# Designing a nanobody against a phospholipase A2 domain

A methionine on a loop of the target, a phospholipase A2 domain-containing protein from Eumalacostraca, offers a long, flexible, oily side chain for a binder to gather around. Our binder is a 117-residue nanobody. Every structure and every effect on binding here comes from computed models of the complex, with nothing measured.

Target: MGTKWCGTGNAAENPSDLGPLKNLDACCRDHDLCPDDLEPGQSRHNITNDTPFTMSHCDCNEAFRACLKAEGSGAAKEVGIAFFSTGLFQCYRLAPPTHACTKWAGMLTQACQEYKFGTSGELRWQVFDMAAFE

Starting nanobody: EVQLVESGGGLVQTGGSLRLSCTASGSISRFYAMGWYRQVPGTQYELVAGIISSGRTNYEDSVKGRFTISRDNAKNTLYLQMNSLKPEDTGMYYCAGFDPEEFTLSWGQGTQVTVSS

Backbone model:
Amino acid sequence: MGTKWCGTGNAAENPSDLGPLKNLDACCRDHDLCPDDLEPGQSRHNITNDTPFTMSHCDCNEAFRACLKAEGSGAAKEVGIAFFSTGLFQCYRLAPPTHACTKWAGMLTQACQEYKFGTSGELRWQVFDMAAFE
Amino acid sequence: EVQLVESGGGLVQTGGSLRLSCTASGSISRFYAMGWYRQVPGTQYELVAGIISSGRTNYEDSVKGRFTISRDNAKNTLYLQMNSLKPEDTGMYYCAGFDPEEFTLSWGQGTQVTVSS
């Protein structure tokens, strides 16, 4: 698809090695280089990534969303839909405990779009579904 | 690259059955996740049923117990068995597949299902 960093693994030899779709590929590269992630089967913060995909910190995913939106091409939208709107991918972050999911969506599986959080002031590491790309 | 083609739609009476097929131009084993998605007239698109490579399935509540998704990698085909059809099931049905290696979501052109009273 004209990128070296989008998809599982990467075909790039170094961080400056980008495919013909340079701006989109740079968004994928920056996401792939997220320093705070869990590989499949890895555990940290009492969280285990039991999916077959790398699970990134939610901040990395939101930076990725913003990058794709700023890039604005049809190819970037397709990547954004695949990553955010299918329901297949999750992220983790420190946040107040979730009480409920108030909205569900997802193109291939259901994923929580909006959460209701506790108000005790406690923060804990949790896994989150992602809101649709739009 | 991989193209998906739906078939098996048609006109059927309430209580009837249909079996939708989705055939791929390449190997469907490349898809980690596949599913059936529909647009009911006057509504948004909604997931009907999904299946991942392990065989685990998920269903929209309104079709649970009536519809069955399955995939046959040898025949490169995804199926949706639809039983006890209702007028509310009328819509355009799309097959979709996600390829994690290419990071692409593929869609078919759709097949029409019409359920008459």

Numbering runs sequentially along each chain, without an antibody scheme. The methionine is the target's Met107, and it initially meets the binder's Tyr37, Leu105 and Trp107. Each step makes replacements in the parent sequence, the best design so far.

Step 1. Ala96 goes to Gly and Pro100 to Leu, both in the binder's CDR3 loop. Ala96 grazes target Leu108, while Pro100 rests on target Phe53 and shares a backbone hydrogen bond with target Thr8. It seems that the modelled variant binds far less strongly than the parent sequence. No reliable pose emerges. Proline's rigid ring may hold the loop in shape, and glycine could loosen it further.

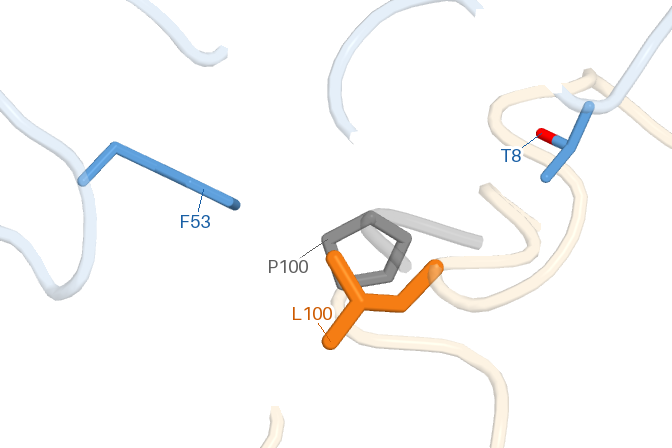
Pro100 to Leu beside target Thr8 and Phe53, with the old side chain gray, the new one orange and target residues blue. Here and below, any dashes link polar atoms that lie close in one sampled model; some don't hold up in repeat predictions, and the text doesn't count them.

Step 2. In CDR3, Phe98 goes to Leu and Leu105 to Ile. The first lies against target Ala82, Leu88 and Phe89, the second against target Thr86, Met107 and Leu108. These replacements are expected to weaken the complex greatly. The binder's placement becomes uncertain although both side chains stay hydrophobic, suggesting that shape matters too.

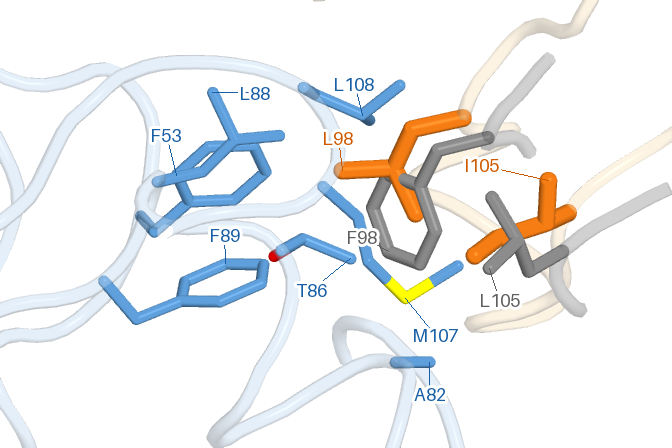
Phe98 to Leu and Leu105 to Ile among target Ala82, Leu88, Phe89 and Met107.

Step 3. In CDR1, Tyr32, which touches target Pro52 and Phe53, goes to Phe, and Ala33, on target Leu88, goes to Val. In simulations, the variant is predicted to bind far less favorably than the parent sequence. There is no dependable pose to show whether the lost hydroxyl or valine's extra bulk is responsible.

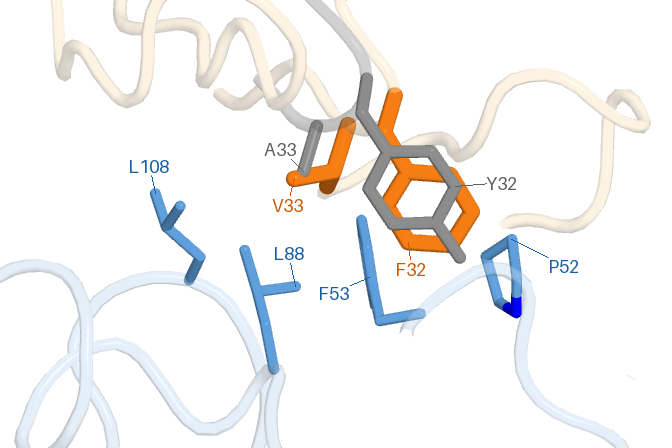
Tyr32 to Phe and Ala33 to Val near target Pro52, Phe53 and Leu88.

Step 4. Gly35 in CDR1, just brushing target Leu108, goes to Arg, and binder Phe98, on target Ala82, Leu88 and Phe89, goes to Ile. The variant is predicted to lose much of its affinity. Its pose is unresolved, but a bulky charge near a leucine and the loss of an aromatic ring could both hurt.

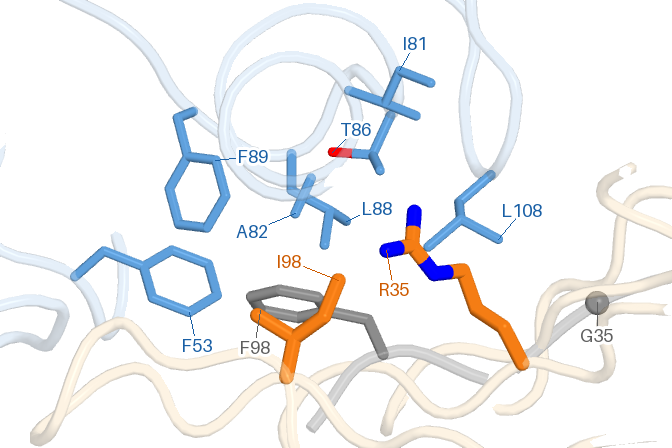
Gly35 to Arg and Phe98 to Ile near target Ala82, Leu88, Phe89 and Leu108.

Step 5. Asn58 in CDR2, against target Thr109, goes to Lys. Glu101 in CDR3, skimming target Cys6, Gly7 and Thr8, goes to Asp. The modelled variant seems to bind far less strongly than the parent sequence. Yet Lys58 reaches target Gln110, Asp101 hydrogen-bonds to target Thr8, and binder Ala33 picks up target Leu108. These contacts do not explain the loss.

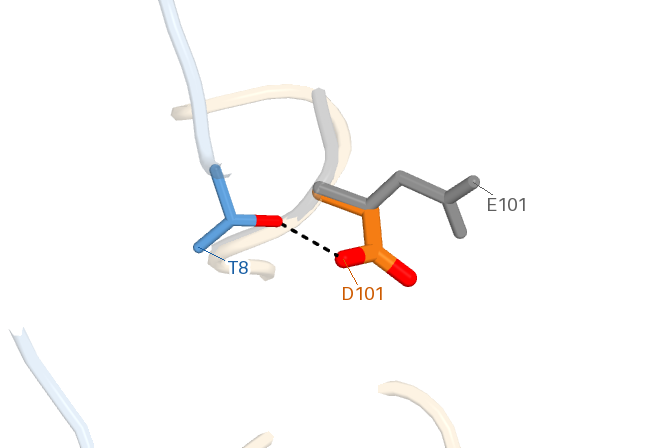
Glu101 to Asp beside target Thr8.

Step 6. Gly50 in CDR2, at the edge of target Leu108, goes to Arg, and binder Phe98, on target Ala82, Leu88 and Phe89, goes to Glu. Note that this pair is expected to weaken the complex severely. No convincing pose forms, plausibly because burying charges against hydrophobic residues strips away their water without compensation.

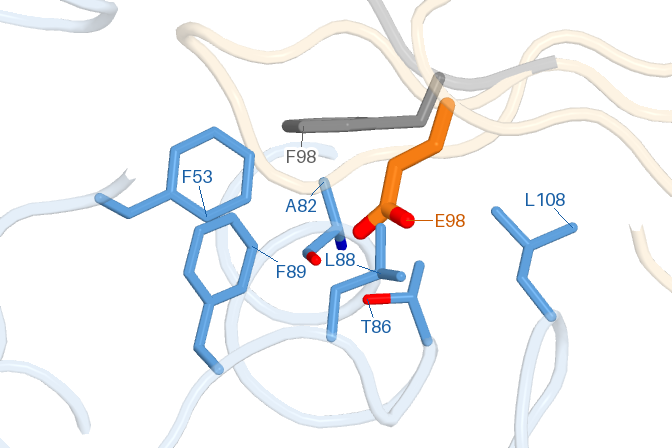
Phe98 to Glu, overlaid on the parent's pose, near target Ala82, Leu88 and Phe89.

Step 7. Binder Gly50, lightly touching target Leu108, goes to Asn. Phe103 in CDR3, nestled among target Gly7, Val79, Ala82, Phe83 and Phe89, goes to Tyr. In simulations, the variant's computed binding is much less favorable than that of the parent sequence. The binder cannot be placed reliably. The oily pocket may reject a hydroxyl, or position 50 may lack room for a side chain.

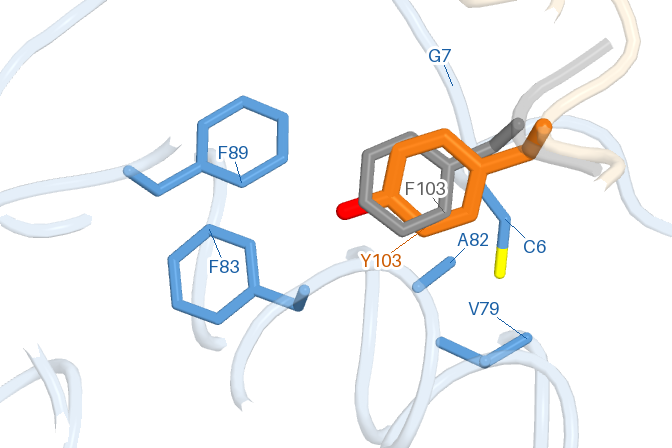
Phe103 to Tyr among target Gly7, Val79, Ala82, Phe83 and Phe89.

Step 8. In CDR3, Pro100, which meets target Thr8 and Phe53, goes to Ile, and Glu102, grazing target Met1, goes to Arg. The variant suffers a large loss of predicted affinity. As in step 1, replacing the proline comes with an uncertain pose, though the charge reversal could also contribute.

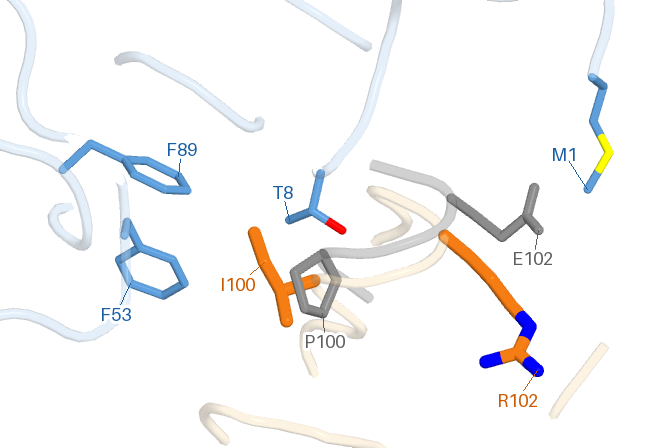
Pro100 to Ile and Glu102 to Arg near target Met1, Thr8 and Phe53.

Step 9. Binder Tyr32, on target Pro52 and Phe53, goes to Phe, and binder Phe98, on target Ala82, Leu88 and Phe89, goes to Leu. Computed binding appears far weaker than that of the parent sequence. No trustworthy pose results. Each replacement has now fared badly with two different partners, which casts suspicion on both without isolating either.

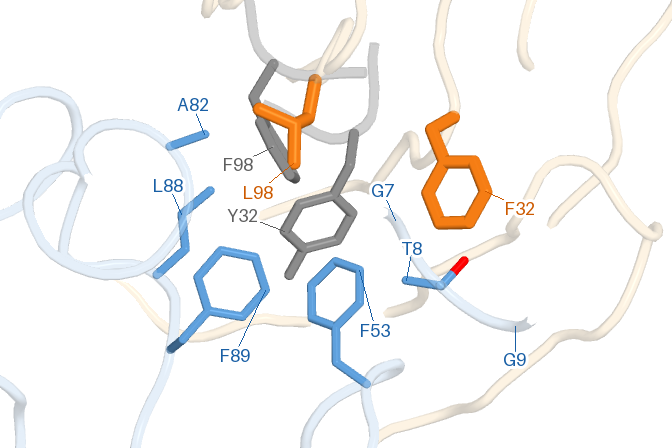
Tyr32 to Phe and Phe98 to Leu near target Phe53, Ala82, Leu88 and Phe89.

Step 10. Binder Ala33, on target Leu88, goes to Phe, and binder Asn58, on target Thr109, goes to Asp. The pair is expected to weaken the complex sharply. Phe33 spans target Leu88, Leu108 and Thr109, but Asp58 has no lasting contact. In the binder's framework, Tyr37 loses target Met107, and Leu47 loses target Leu108 and Thr109. The new ring may wedge that loop away.

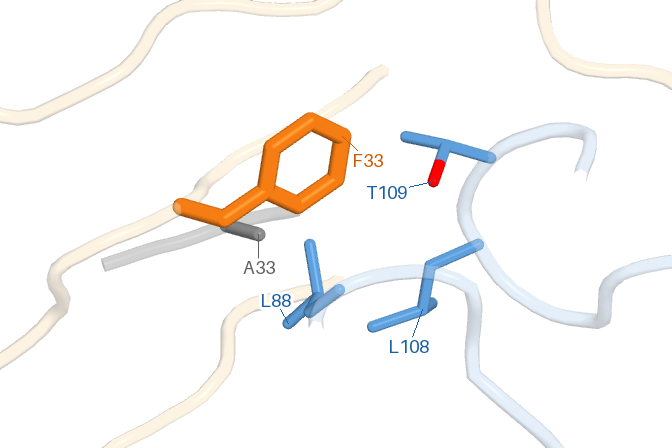
Ala33 to Phe beside target Leu88, Leu108 and Thr109.

Step 11. Binder Glu101, skimming target Cys6 through Thr8, goes to Asp, and binder Leu105, on target Thr86, Met107 and Leu108, goes to Ile. In simulations, the variant is predicted to bind less favorably than the parent sequence, which is still the starting design. Asp101 keeps the same faint contacts, while Ile105 trades target Leu108 for Ala82. Branching nearer the backbone may fit this surface less well.

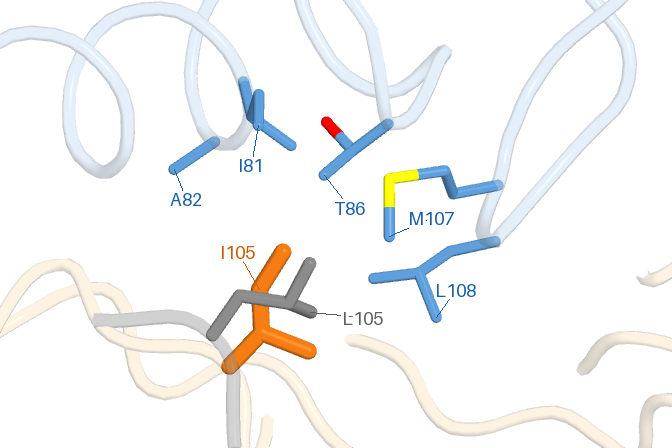
Leu105 to Ile among target Ala82, Thr86, Met107 and Leu108.

Step 12. Ile52 in CDR2, with no stable target contact, goes to Lys, and binder Glu102, grazing target Met1, goes to Asp. The variant is predicted to gain affinity and becomes the parent sequence. Lys52 brushes target Leu88, and Asp102 brushes target Met1 and Cys6. Such light contacts explain little, although lysine may suit a watery rim better than isoleucine.

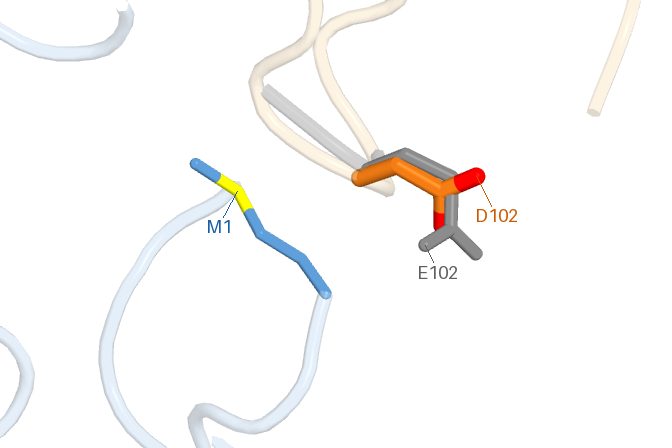
Glu102 to Asp beside target Met1.

Step 13. Binder Tyr32, now on target Pro52, Phe53 and Leu88, goes to Ala, as does binder Leu105, now on target Thr86 and Met107. It seems that the modelled variant binds far less strongly than the parent sequence. No clear pose remains, probably because methyl groups cannot fill the space the larger side chains leave.

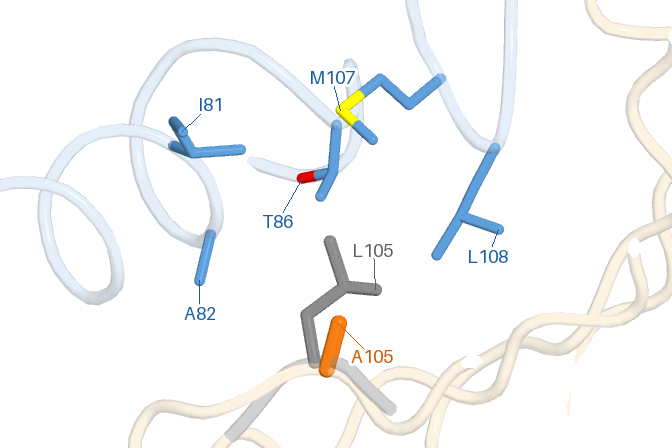
Leu105 to Ala, overlaid on the parent's pose, near target Thr86 and Met107.

Step 14. Binder Asn58, now only brushing target Leu108 and Thr109, goes to Thr, and binder Glu101, still skimming target Cys6 through Thr8, goes to Asp. The pair is expected to strengthen the complex, and both are carried forward. Thr58 lies against target Gln110, while Asp101 has no persistent contact. Binder Ala33 gains target Leu108, binder Tyr45 gains target Met107, and binder Leu47 forms a backbone hydrogen bond with target Gly106. Closer seating of that target loop may explain the gain.

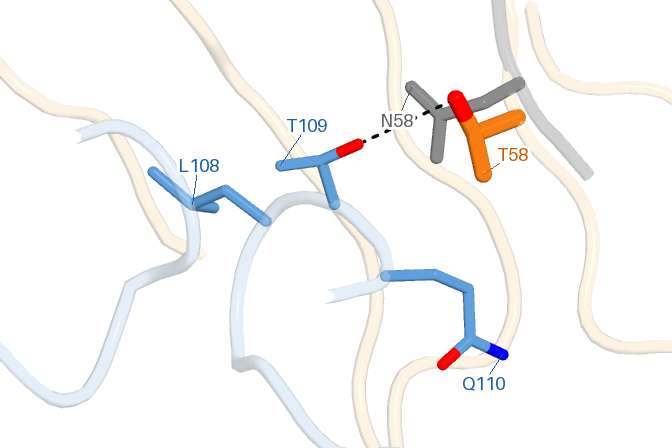
Asn58 to Thr near target Leu108, Thr109 and Gln110.

Step 15. In CDR2, Arg56, with no regular target contact, goes to Thr, and Thr58, against target Gln110, goes to Ser. In simulations, the variant is predicted to bind more favorably than the parent sequence, and it takes the parent's place. Thr56 also lacks a lasting contact, and Ser58 merely grazes target Leu108 and Thr109, so the contacts leave this gain unexplained.

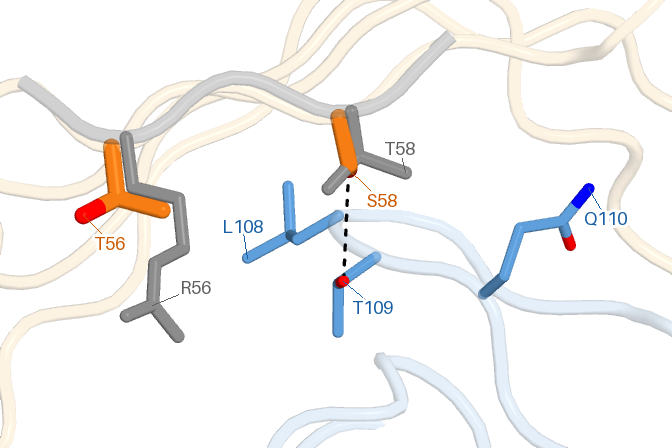
Arg56 to Thr and Thr58 to Ser, with target Leu108, Thr109 and Gln110.

The best design overall comes from step 15, carrying Ile52 to Lys, Arg56 to Thr, Asn58 to Ser, Glu101 to Asp and Glu102 to Asp. Its interface is modelled with confidence, and its predicted binding is far better than at the start.

Final nanobody: EVQLVESGGGLVQTGGSLRLSCTASGSISRFYAMGWYRQVPGTQYELVAGIKSSGTTSYEDSVKGRFTISRDNAKNTLYLQMNSLKPEDTGMYYCAGFDPDDFTLSWGQGTQVTVSS

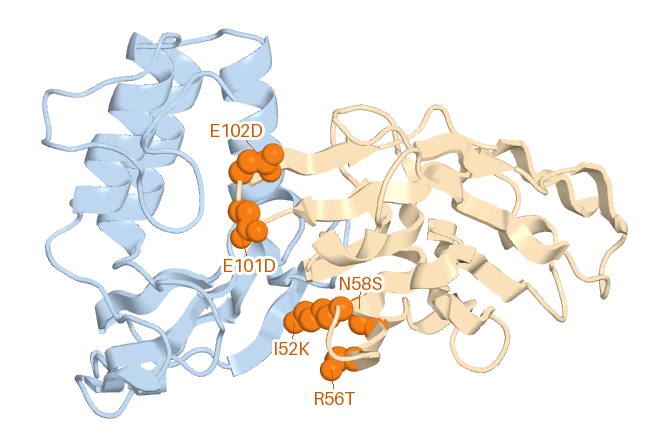
The final complex, with the target pale blue, the binder pale orange and side chains that differ from the start as orange spheres.

For this target, the predictions favor an intact hydrophobic core in CDR3. That means aromatic Phe98 on target Ala82, Leu88 and Phe89, aromatic Phe103 in the pocket around target Val79 and Phe83, and Leu105 between the target's helix and Met107. They also favor keeping binder Pro100, whose backbone bonds to target Thr8, with Tyr32 over target Pro52 and Phe53 and a small Ala33 beside it. The framework's Tyr37, Tyr45 and Leu47 hold the target loop from Gly106 to Gln110 through packing and backbone hydrogen bonds.

The predicted gains come at the binder's rim, with lysine at 52, small hydroxyl-bearing residues at 56 and 58, and shorter acids at 101 and 102. Replacements always come in pairs here, so individual credit is uncertain. The predictions disfavor shrinking or reshaping the core side chains, making them polar, and adding bulk at binder positions 33, 35 and 50.